# Edits to a minibinder against a DUF4783 domain-containing protein

The target was a DUF4783 domain-containing protein from Salinivirgaceae.

Target sequence: MLKQIGTVLLLITAFHLHSQTALEMPKKLDLGIKKGDASIVARFFNENLEMAIEGDENIYSARQAEFVLQKFFRAHKPKSFYINHQGGKTNTSYIIGTLSTENGSFKMILLLKKSDISVKIHQLRIENE

Starting binder sequence: SEEERILEEFRDLLEELRRIEDSEERQRRLKEYLEAFGRRQIRAGTRPSLVGRRFSLFVDLIKEVVAGAGQPEIAQELLQVLHEFIADYFNSLQ

Predicted starting complex, target first:
């Protein structure tokens, strides 16, 4: 009885997660953002990505984006990151969050896409709140 | 500006939508608007990151106009429609 109820609950939960189908933010990416560790975040950069920080927008290589993000984190050391909304489909997630830093709060927007076995950042936007 | 015009257009739509009693009609109307909006962005060659900014402003407006009018269940419904569309939009750009 208890094992069957637990099994049914797991199947229902798995079905609901599958039905909602949003690609989740990887734990390591979330940690990299919260720690202000640009090298950890950059492991998730696509080869090229659109990045916009405080109005300066460009298409960067992953290496260029890492240096730009590192500069931002040095100037605005993160204290916390709260996901205000996350939605999407199986292979795509659009995340809007609040990055609280030692000297201001920022809206942070990520577009994540999954190809094969890896999750990559295709867009990263950071704006004053 | 163009952004201000887009936001005023969307705000006007939201005021109309939040007064519609039929949930399916609200969702249908929002989907129609978003599809037309997306086609305009593609035709204009708007950068995907700028389109993403506009979507985030739509999220803010739904919270302000609909939830702010004391209709949080309608706001959640519209946000669900919007976020599903956002995913479809960016998936289609591949």
């Amino acid at each position: 009885m208890l094992k069957q109820i637990g099994t049914v609950l797991l199947l229902i939960t798995a079905f609901h997660l599958h039905s909602q189908t949003a690609l989740e933010m990887p734990k390591k990416l979330d940690l990299g953002i919260k720690k202000g560790d640009a090298s950890i975040v950059a492991r998730f950069f696509n080869e090229n990505l659109e990045m916009a920080i405080e109005g300066d927008e460009n298409i960067y290589s992953a290496r260029q984006a890492e240096f730009v993000l590192q500069k931002f984190f040095r100037a605005h050391k993160p204290k916390s990151f709260y996901i205000n909304h996350q939605g999407g489909k199986t292979n795509t997630s659009y995340i809007i969050g609040t990055l609280s830093t030692e000297n201001g709060s920022f809206k942070m927007i990520l577009l994540l896409k999954k190809s094969d076995i890896s999750v990559k950042i295709h867009q990263l936007r950071i704006e004053n709140e | 500006s163009e952004e201000e015009r887009i936001l005023e257009e969307f705000r006007d739509l939201l005021e109309e939508l939040r007064r519609i009693e039929d949930s399916e009609e609200r969702q249908r109307r929002l989907k129609e608007y978003l599809e037309a909006f997306g086609r305009r962005q593609i035709r204009a060659g708007t950068r995907p990151s700028l389109v993403g900014r506009r979507f985030s402003l739509f999220v803010d407006l739904i919270k302000e106009v609909v939830a702010g009018a004391g209709q949080p269940e309608i706001a959640q419904e519209l946000l669900q429609v919007l976020h599903e569309f956002i995913a479809d939009y960016f998936n289609s750009l591949q």

All structures and binding effects described here, however plausible, were computed and not measured.

## F90L

Binder Phe90, in helix 4, packed against target Tyr94, Leu111 and Gln123 and made a backbone hydrogen bond to Lys113. In our computational screen, F90L was predicted to weaken binding relative to the reference (the best design so far, here the starting binder). The variant had no reliable pose, suggesting that leucine could not replace the broad aromatic ring.

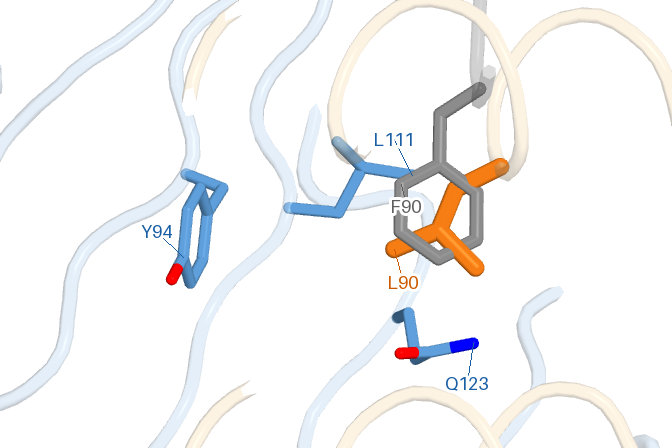
F90L near target Tyr94, Leu111 and Gln123, with the old side chain gray, the new one orange and target residues blue. These views use one predicted model apiece and draw its polar contacts as dashes; a bond that most other predictions lack is treated as absent in the text.

## V59S and I86E

Binder Val59 (helix 3) rested on target Ile96, and Ile86 (helix 4) on target Tyr94. According to the prediction, V59S with I86E made the binder worse at holding the target. No dependable complex emerged. Polar groups probably suited these hydrophobic contacts poorly, though neither edit was tested alone.

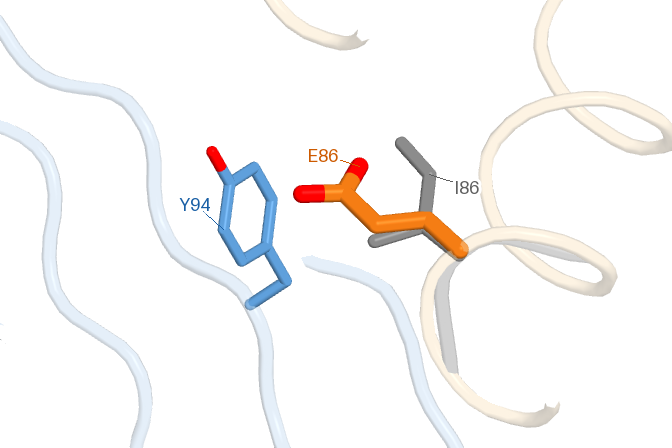
I86E beside target Tyr94, with the variant overlaid on the reference pose.

## E84V

Binder Glu84, in helix 4, only grazed target Lys89. With E84V in place, the target was predicted to be engaged about as well as by the reference, which was retained. Val84 found no consistent partner, suggesting a peripheral position.

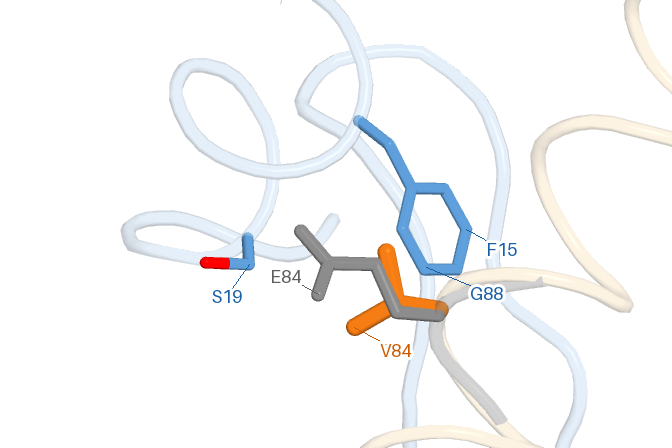
E84V with target Phe15, Ser19 and Gly88, the old binder overlaid on the new pose.

## Q94N

Gln94, the binder's last residue, lightly brushed target Lys113. The Q94N variant roughly matched the reference in predicted affinity and was not kept. The shorter amide made no lasting contact, and there had apparently been little to lose.

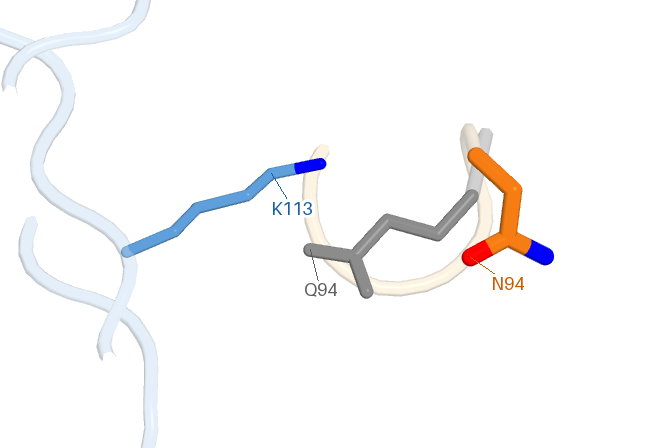
Q94N beside target Lys113.

## D88Q

Binder Asp88, in helix 4, formed a salt bridge with target Lys89. In our screen, D88Q was predicted to weaken binding. The variant could not be placed with confidence, plausibly because a neutral amide cannot supply the same charge attraction.

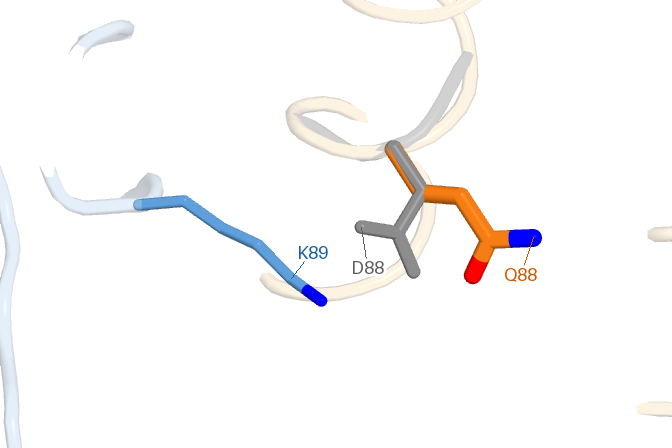
D88Q beside target Lys89, with the variant overlaid on the reference pose.

## R47Y and S49W

Binder loop residue Arg47 skimmed target Glu50, Glu57 and Asn58. Binder Ser49, in helix 3, hydrogen-bonded to target Glu57 and made backbone hydrogen bonds to Glu50 and Arg125. According to the prediction, R47Y with S49W loosened the binder's hold. No clear pose was found; one or both aromatic rings may have crowded this polar patch.

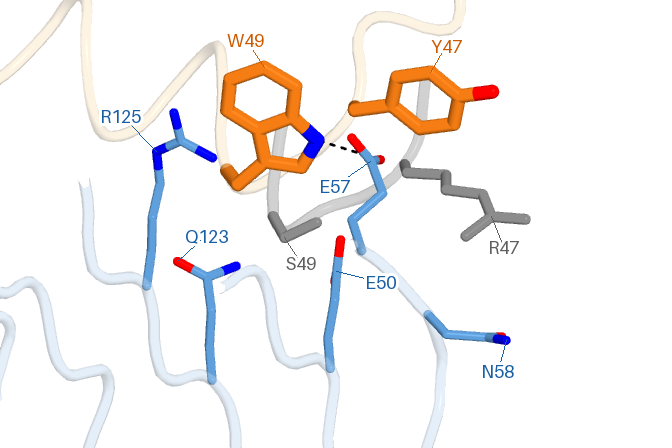
S49W and R47Y among target Glu50, Glu57, Asn58, Gln123 and Arg125.

## G52V and A87T

Binder Gly52 (helix 3) made a backbone hydrogen bond to target Tyr94, and Ala87 (helix 4) lay against target Gly88. With G52V and A87T in place, modelled engagement was about equal to that of the reference, and neither edit was kept. Val52 traded the hydrogen bond for packing against target Ile109 and Leu111, while Thr87 touched Gly88 and Lys89. Gains and losses may have cancelled.

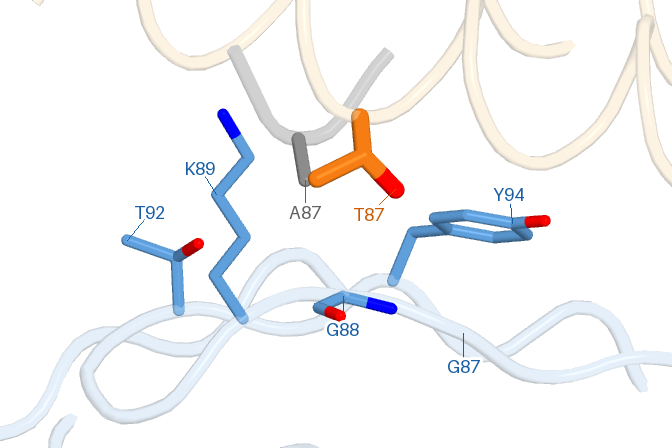
A87T near target Gly87, Gly88, Lys89, Thr92 and Tyr94.

## S56A

Binder Ser56, in helix 3, made marginal contact with target Ile96, Lys107 and Ile109. Computed affinity for the S56A variant stayed close to the reference, so serine remained. Ala56 packed against target Ile96, and the hydroxyl seemed dispensable in this design.

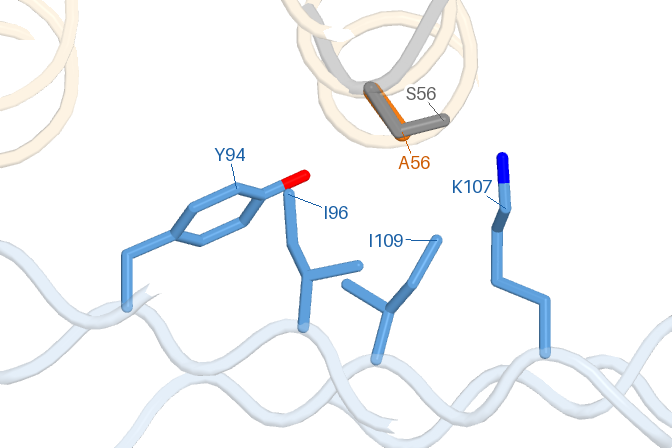
S56A among target Tyr94, Ile96, Lys107 and Ile109.

## S49I and Q94D

Binder Ser49 hydrogen-bonded to target Glu50, Glu57 and Arg125, while the terminal Gln94 scarcely reached target Lys113. In our screen, S49I with Q94D was predicted to strengthen binding, and this variant became the reference.

Ile49 kept only the backbone hydrogen bond to target Glu50, but extended its packing to Met51 and Ala52. Asp94 formed a salt bridge with target Lys113, and binder Pro48 gained a backbone hydrogen bond to target Gln123. Nonpolar packing along the strand, the new charge pair or both could explain the gain.

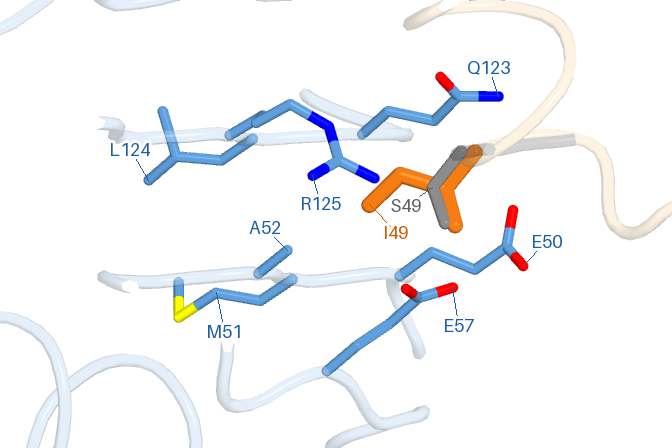
S49I near target Glu50, Met51, Ala52, Glu57 and Arg125.

## F90V

Binder Phe90 still lay against target Tyr94, Leu111 and Gln123. According to the prediction, F90V left the binder less able to hold the target. As with leucine, no trustworthy pose resulted, which suggested that a smaller aliphatic group covered too little of this surface.

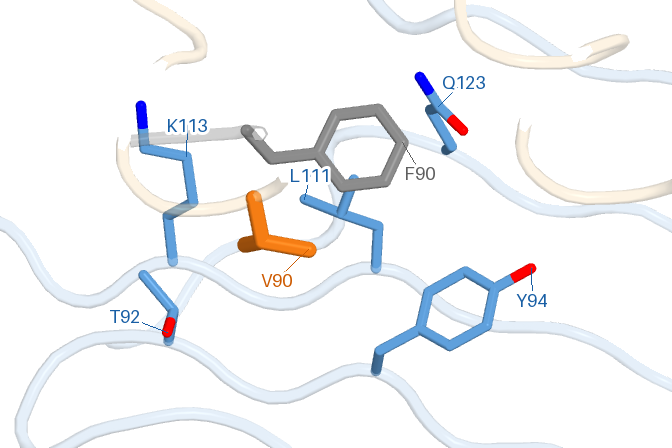
F90V among target Thr92, Tyr94, Leu111, Lys113 and Gln123.

## P48E and F55V

In binder helix 3, Pro48 contacted target Glu50 and Gln123, and Phe55 just reached target Tyr94. With P48E and F55V in place, predicted engagement was poorer than for the reference. The pose was uncertain. Glu48 may have repelled target Glu50, or losing the Phe55 ring may have disturbed the binder's own packing.

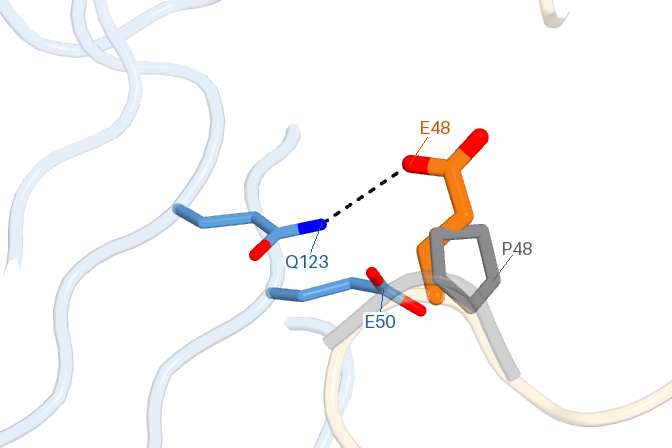
P48E beside target Glu50 and Gln123.

## K63F

Binder Lys63, in helix 3, made only glancing contact with target His85. The K63F variant rose above the reference in predicted affinity and replaced it. Phe63 packed against target Leu11 and His85, probably offering them a better nonpolar surface than lysine had. Elsewhere, target Tyr94 gained a backbone hydrogen bond from binder Ser56 but lost its packing with binder Phe90.

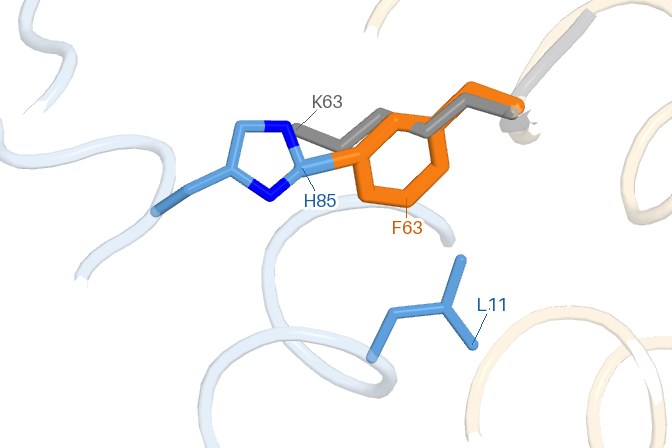
K63F with target Leu11 and His85, the old binder overlaid on the new pose.

## H83D

In the new reference, binder His83 (helix 4) sat against target Phe15 and Gly87. In our screen, H83D was predicted to strengthen binding greatly, and the edit was carried forward.

Asp83 hydrogen-bonded to target His85 and packed against His85 and Gly87. A compact carboxylate is a good acceptor for a histidine ring NH, which may explain the gain. Binder Ser56 also acquired a hydrogen bond to target Lys107, and binder Arg53 packed against target Glu127, while binder Phe63 lost its contact with His85.

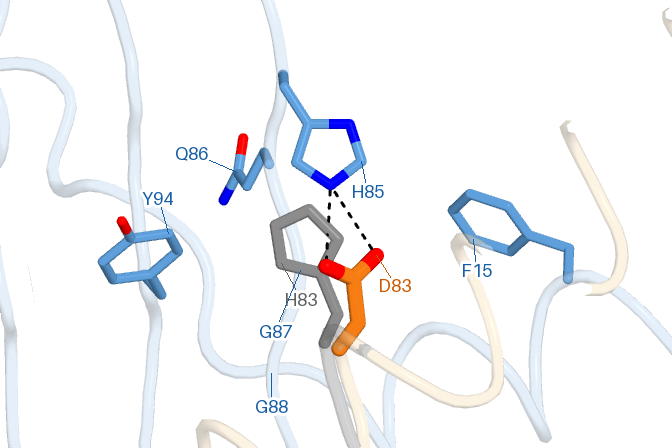
H83D near target Phe15, His85, Gln86 and Gly87.

## R47S and I49S

Binder Arg47 now formed a salt bridge with target Glu57, and Ile49 covered target Glu50, Met51, Ala52, Glu57 and Gln123. According to the prediction, R47S with I49S made the binder worse at holding the target. Ser47 hydrogen-bonded to target Glu57 and Ser49 to target Arg125. These bonds apparently did not make up for the combined loss of the salt bridge and most of the packing.

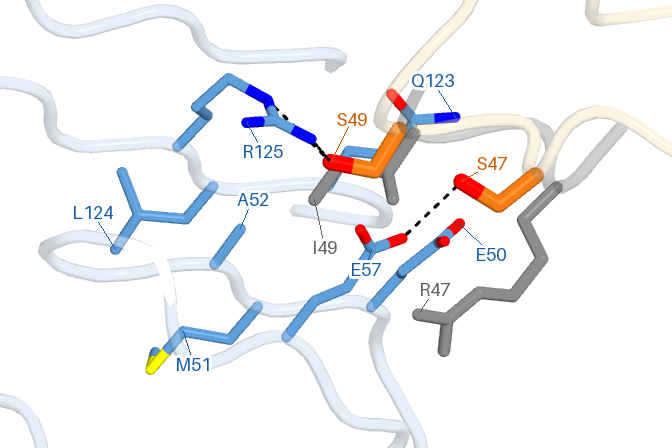
I49S and R47S near target Glu50, Met51, Ala52, Glu57 and Arg125.

## I49Y

Binder Ile49 lay across target Glu50, Met51 and Ala52, also reaching Glu57 and Gln123. With I49Y in place, the target was predicted to be engaged far worse than by the reference. Tyr49 added hydrogen bonds to target Glu57 and Arg125 but no longer touched Met51 or Gln123, and binder Arg47, Arg53 and Ser56 also lost contacts. The long, rigid ring probably shifted helix 3 and its adjoining loop.

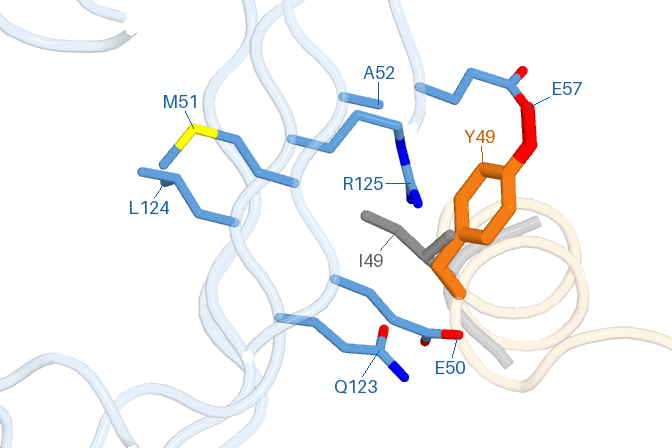
I49Y among target Glu50, Met51, Ala52, Glu57, Gln123 and Arg125.

## S56L and A87G

Binder Ser56 now hydrogen-bonded to target Tyr94 and Lys107 and packed against Ile96 and Ile109. Binder Ala87 touched target Gly88, Lys89 and Thr92. For the variant with S56L and A87G, computed affinity fell far below the reference. No convincing pose remained. Leucine may have been too bulky, and glycine may have removed packing or destabilized helix 4; the effects were not separated.

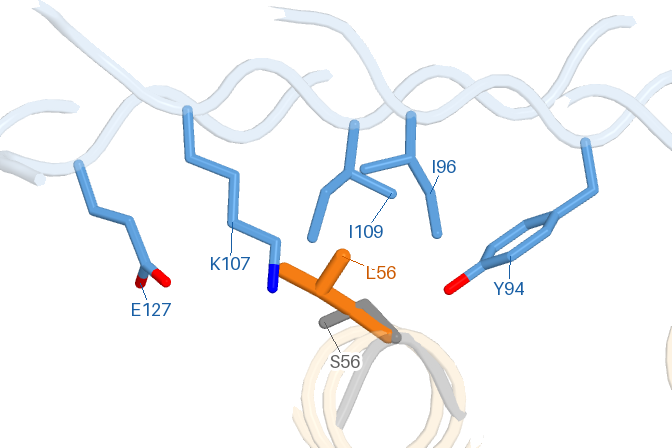
S56L near target Tyr94, Ile96, Lys107 and Ile109, with the variant overlaid on the reference pose.

## F90V in the presence of Phe63 and Asp83

In this reference, binder Phe90 packed against target Leu111 and Gln123 and kept its backbone hydrogen bond to Lys113. In our screen, F90V was predicted to weaken binding severely. Val90 touched target Thr92 and Leu111 but lost Gln123 and Lys113, and binder Ala87 and Asn91 lost their contacts with Thr92. Valine was probably too short to span the site.

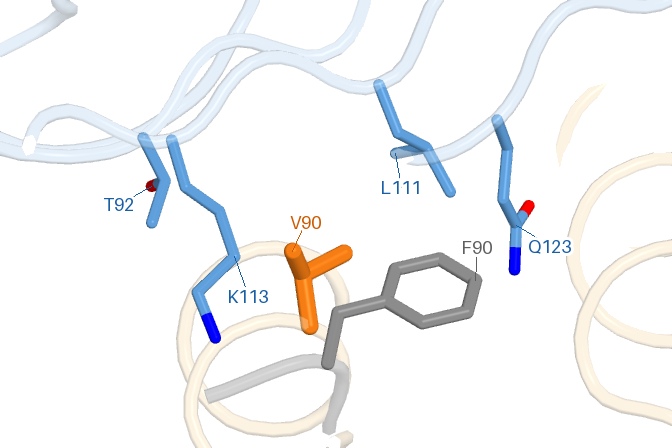
F90V beside target Thr92, Leu111, Lys113 and Gln123.

## The combined edits: S49I, K63F, H83D and Q94D

The best design carried these four edits and was predicted to bind far better than the starting binder, with a confidently modelled interface.

Final binder sequence: SEEERILEEFRDLLEELRRIEDSEERQRRLKEYLEAFGRRQIRAGTRPILVGRRFSLFVDLIFEVVAGAGQPEIAQELLQVLDEFIADYFNSLD

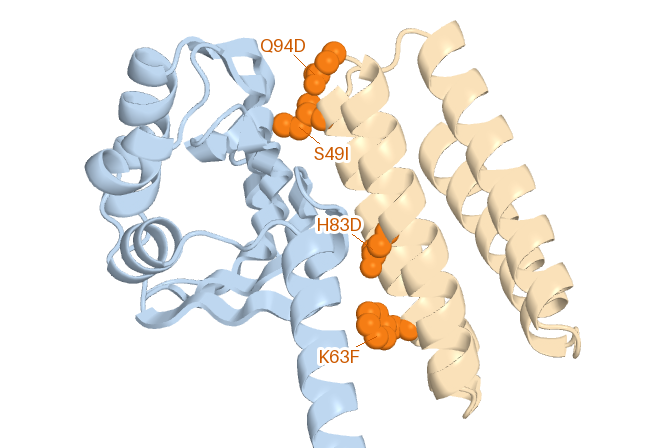
The final complex, with the target pale blue, the binder pale orange and the side chains changed by S49I, K63F, H83D and Q94D as orange spheres.

Overall, the predictions favored a binder that laid helices 3 and 4 across the target's strands with closely fitting nonpolar side chains. Binder position 90 preferred phenylalanine to leucine or valine, whereas position 49 preferred isoleucine to tyrosine. Binder Val59 and Ile86 covered target Ile96 and Tyr94, and small residues fitted at binder positions 56 and 87. Phenylalanine was favored over lysine at position 63, although the final contacts did not explain its role.

Acidic binder residues complemented this packing. The clearest gain came from Asp83 facing target His85, while Asp60, Asp88 and Asp94 paired with target Lys107, Lys89 and Lys113. Conversely, binder Arg47 and Arg53 paired with target Glu57 and Glu127.

On the binder, the predictions argued against shrinking Phe90, neutralizing Asp88 or placing a large aromatic residue at position 49. With less certainty, because the edits came in pairs, they also disfavored polar residues at 59 and 86, bulk at 56 with glycine at 87, glutamate at 48 with valine at 55, and serines at 47 and 49.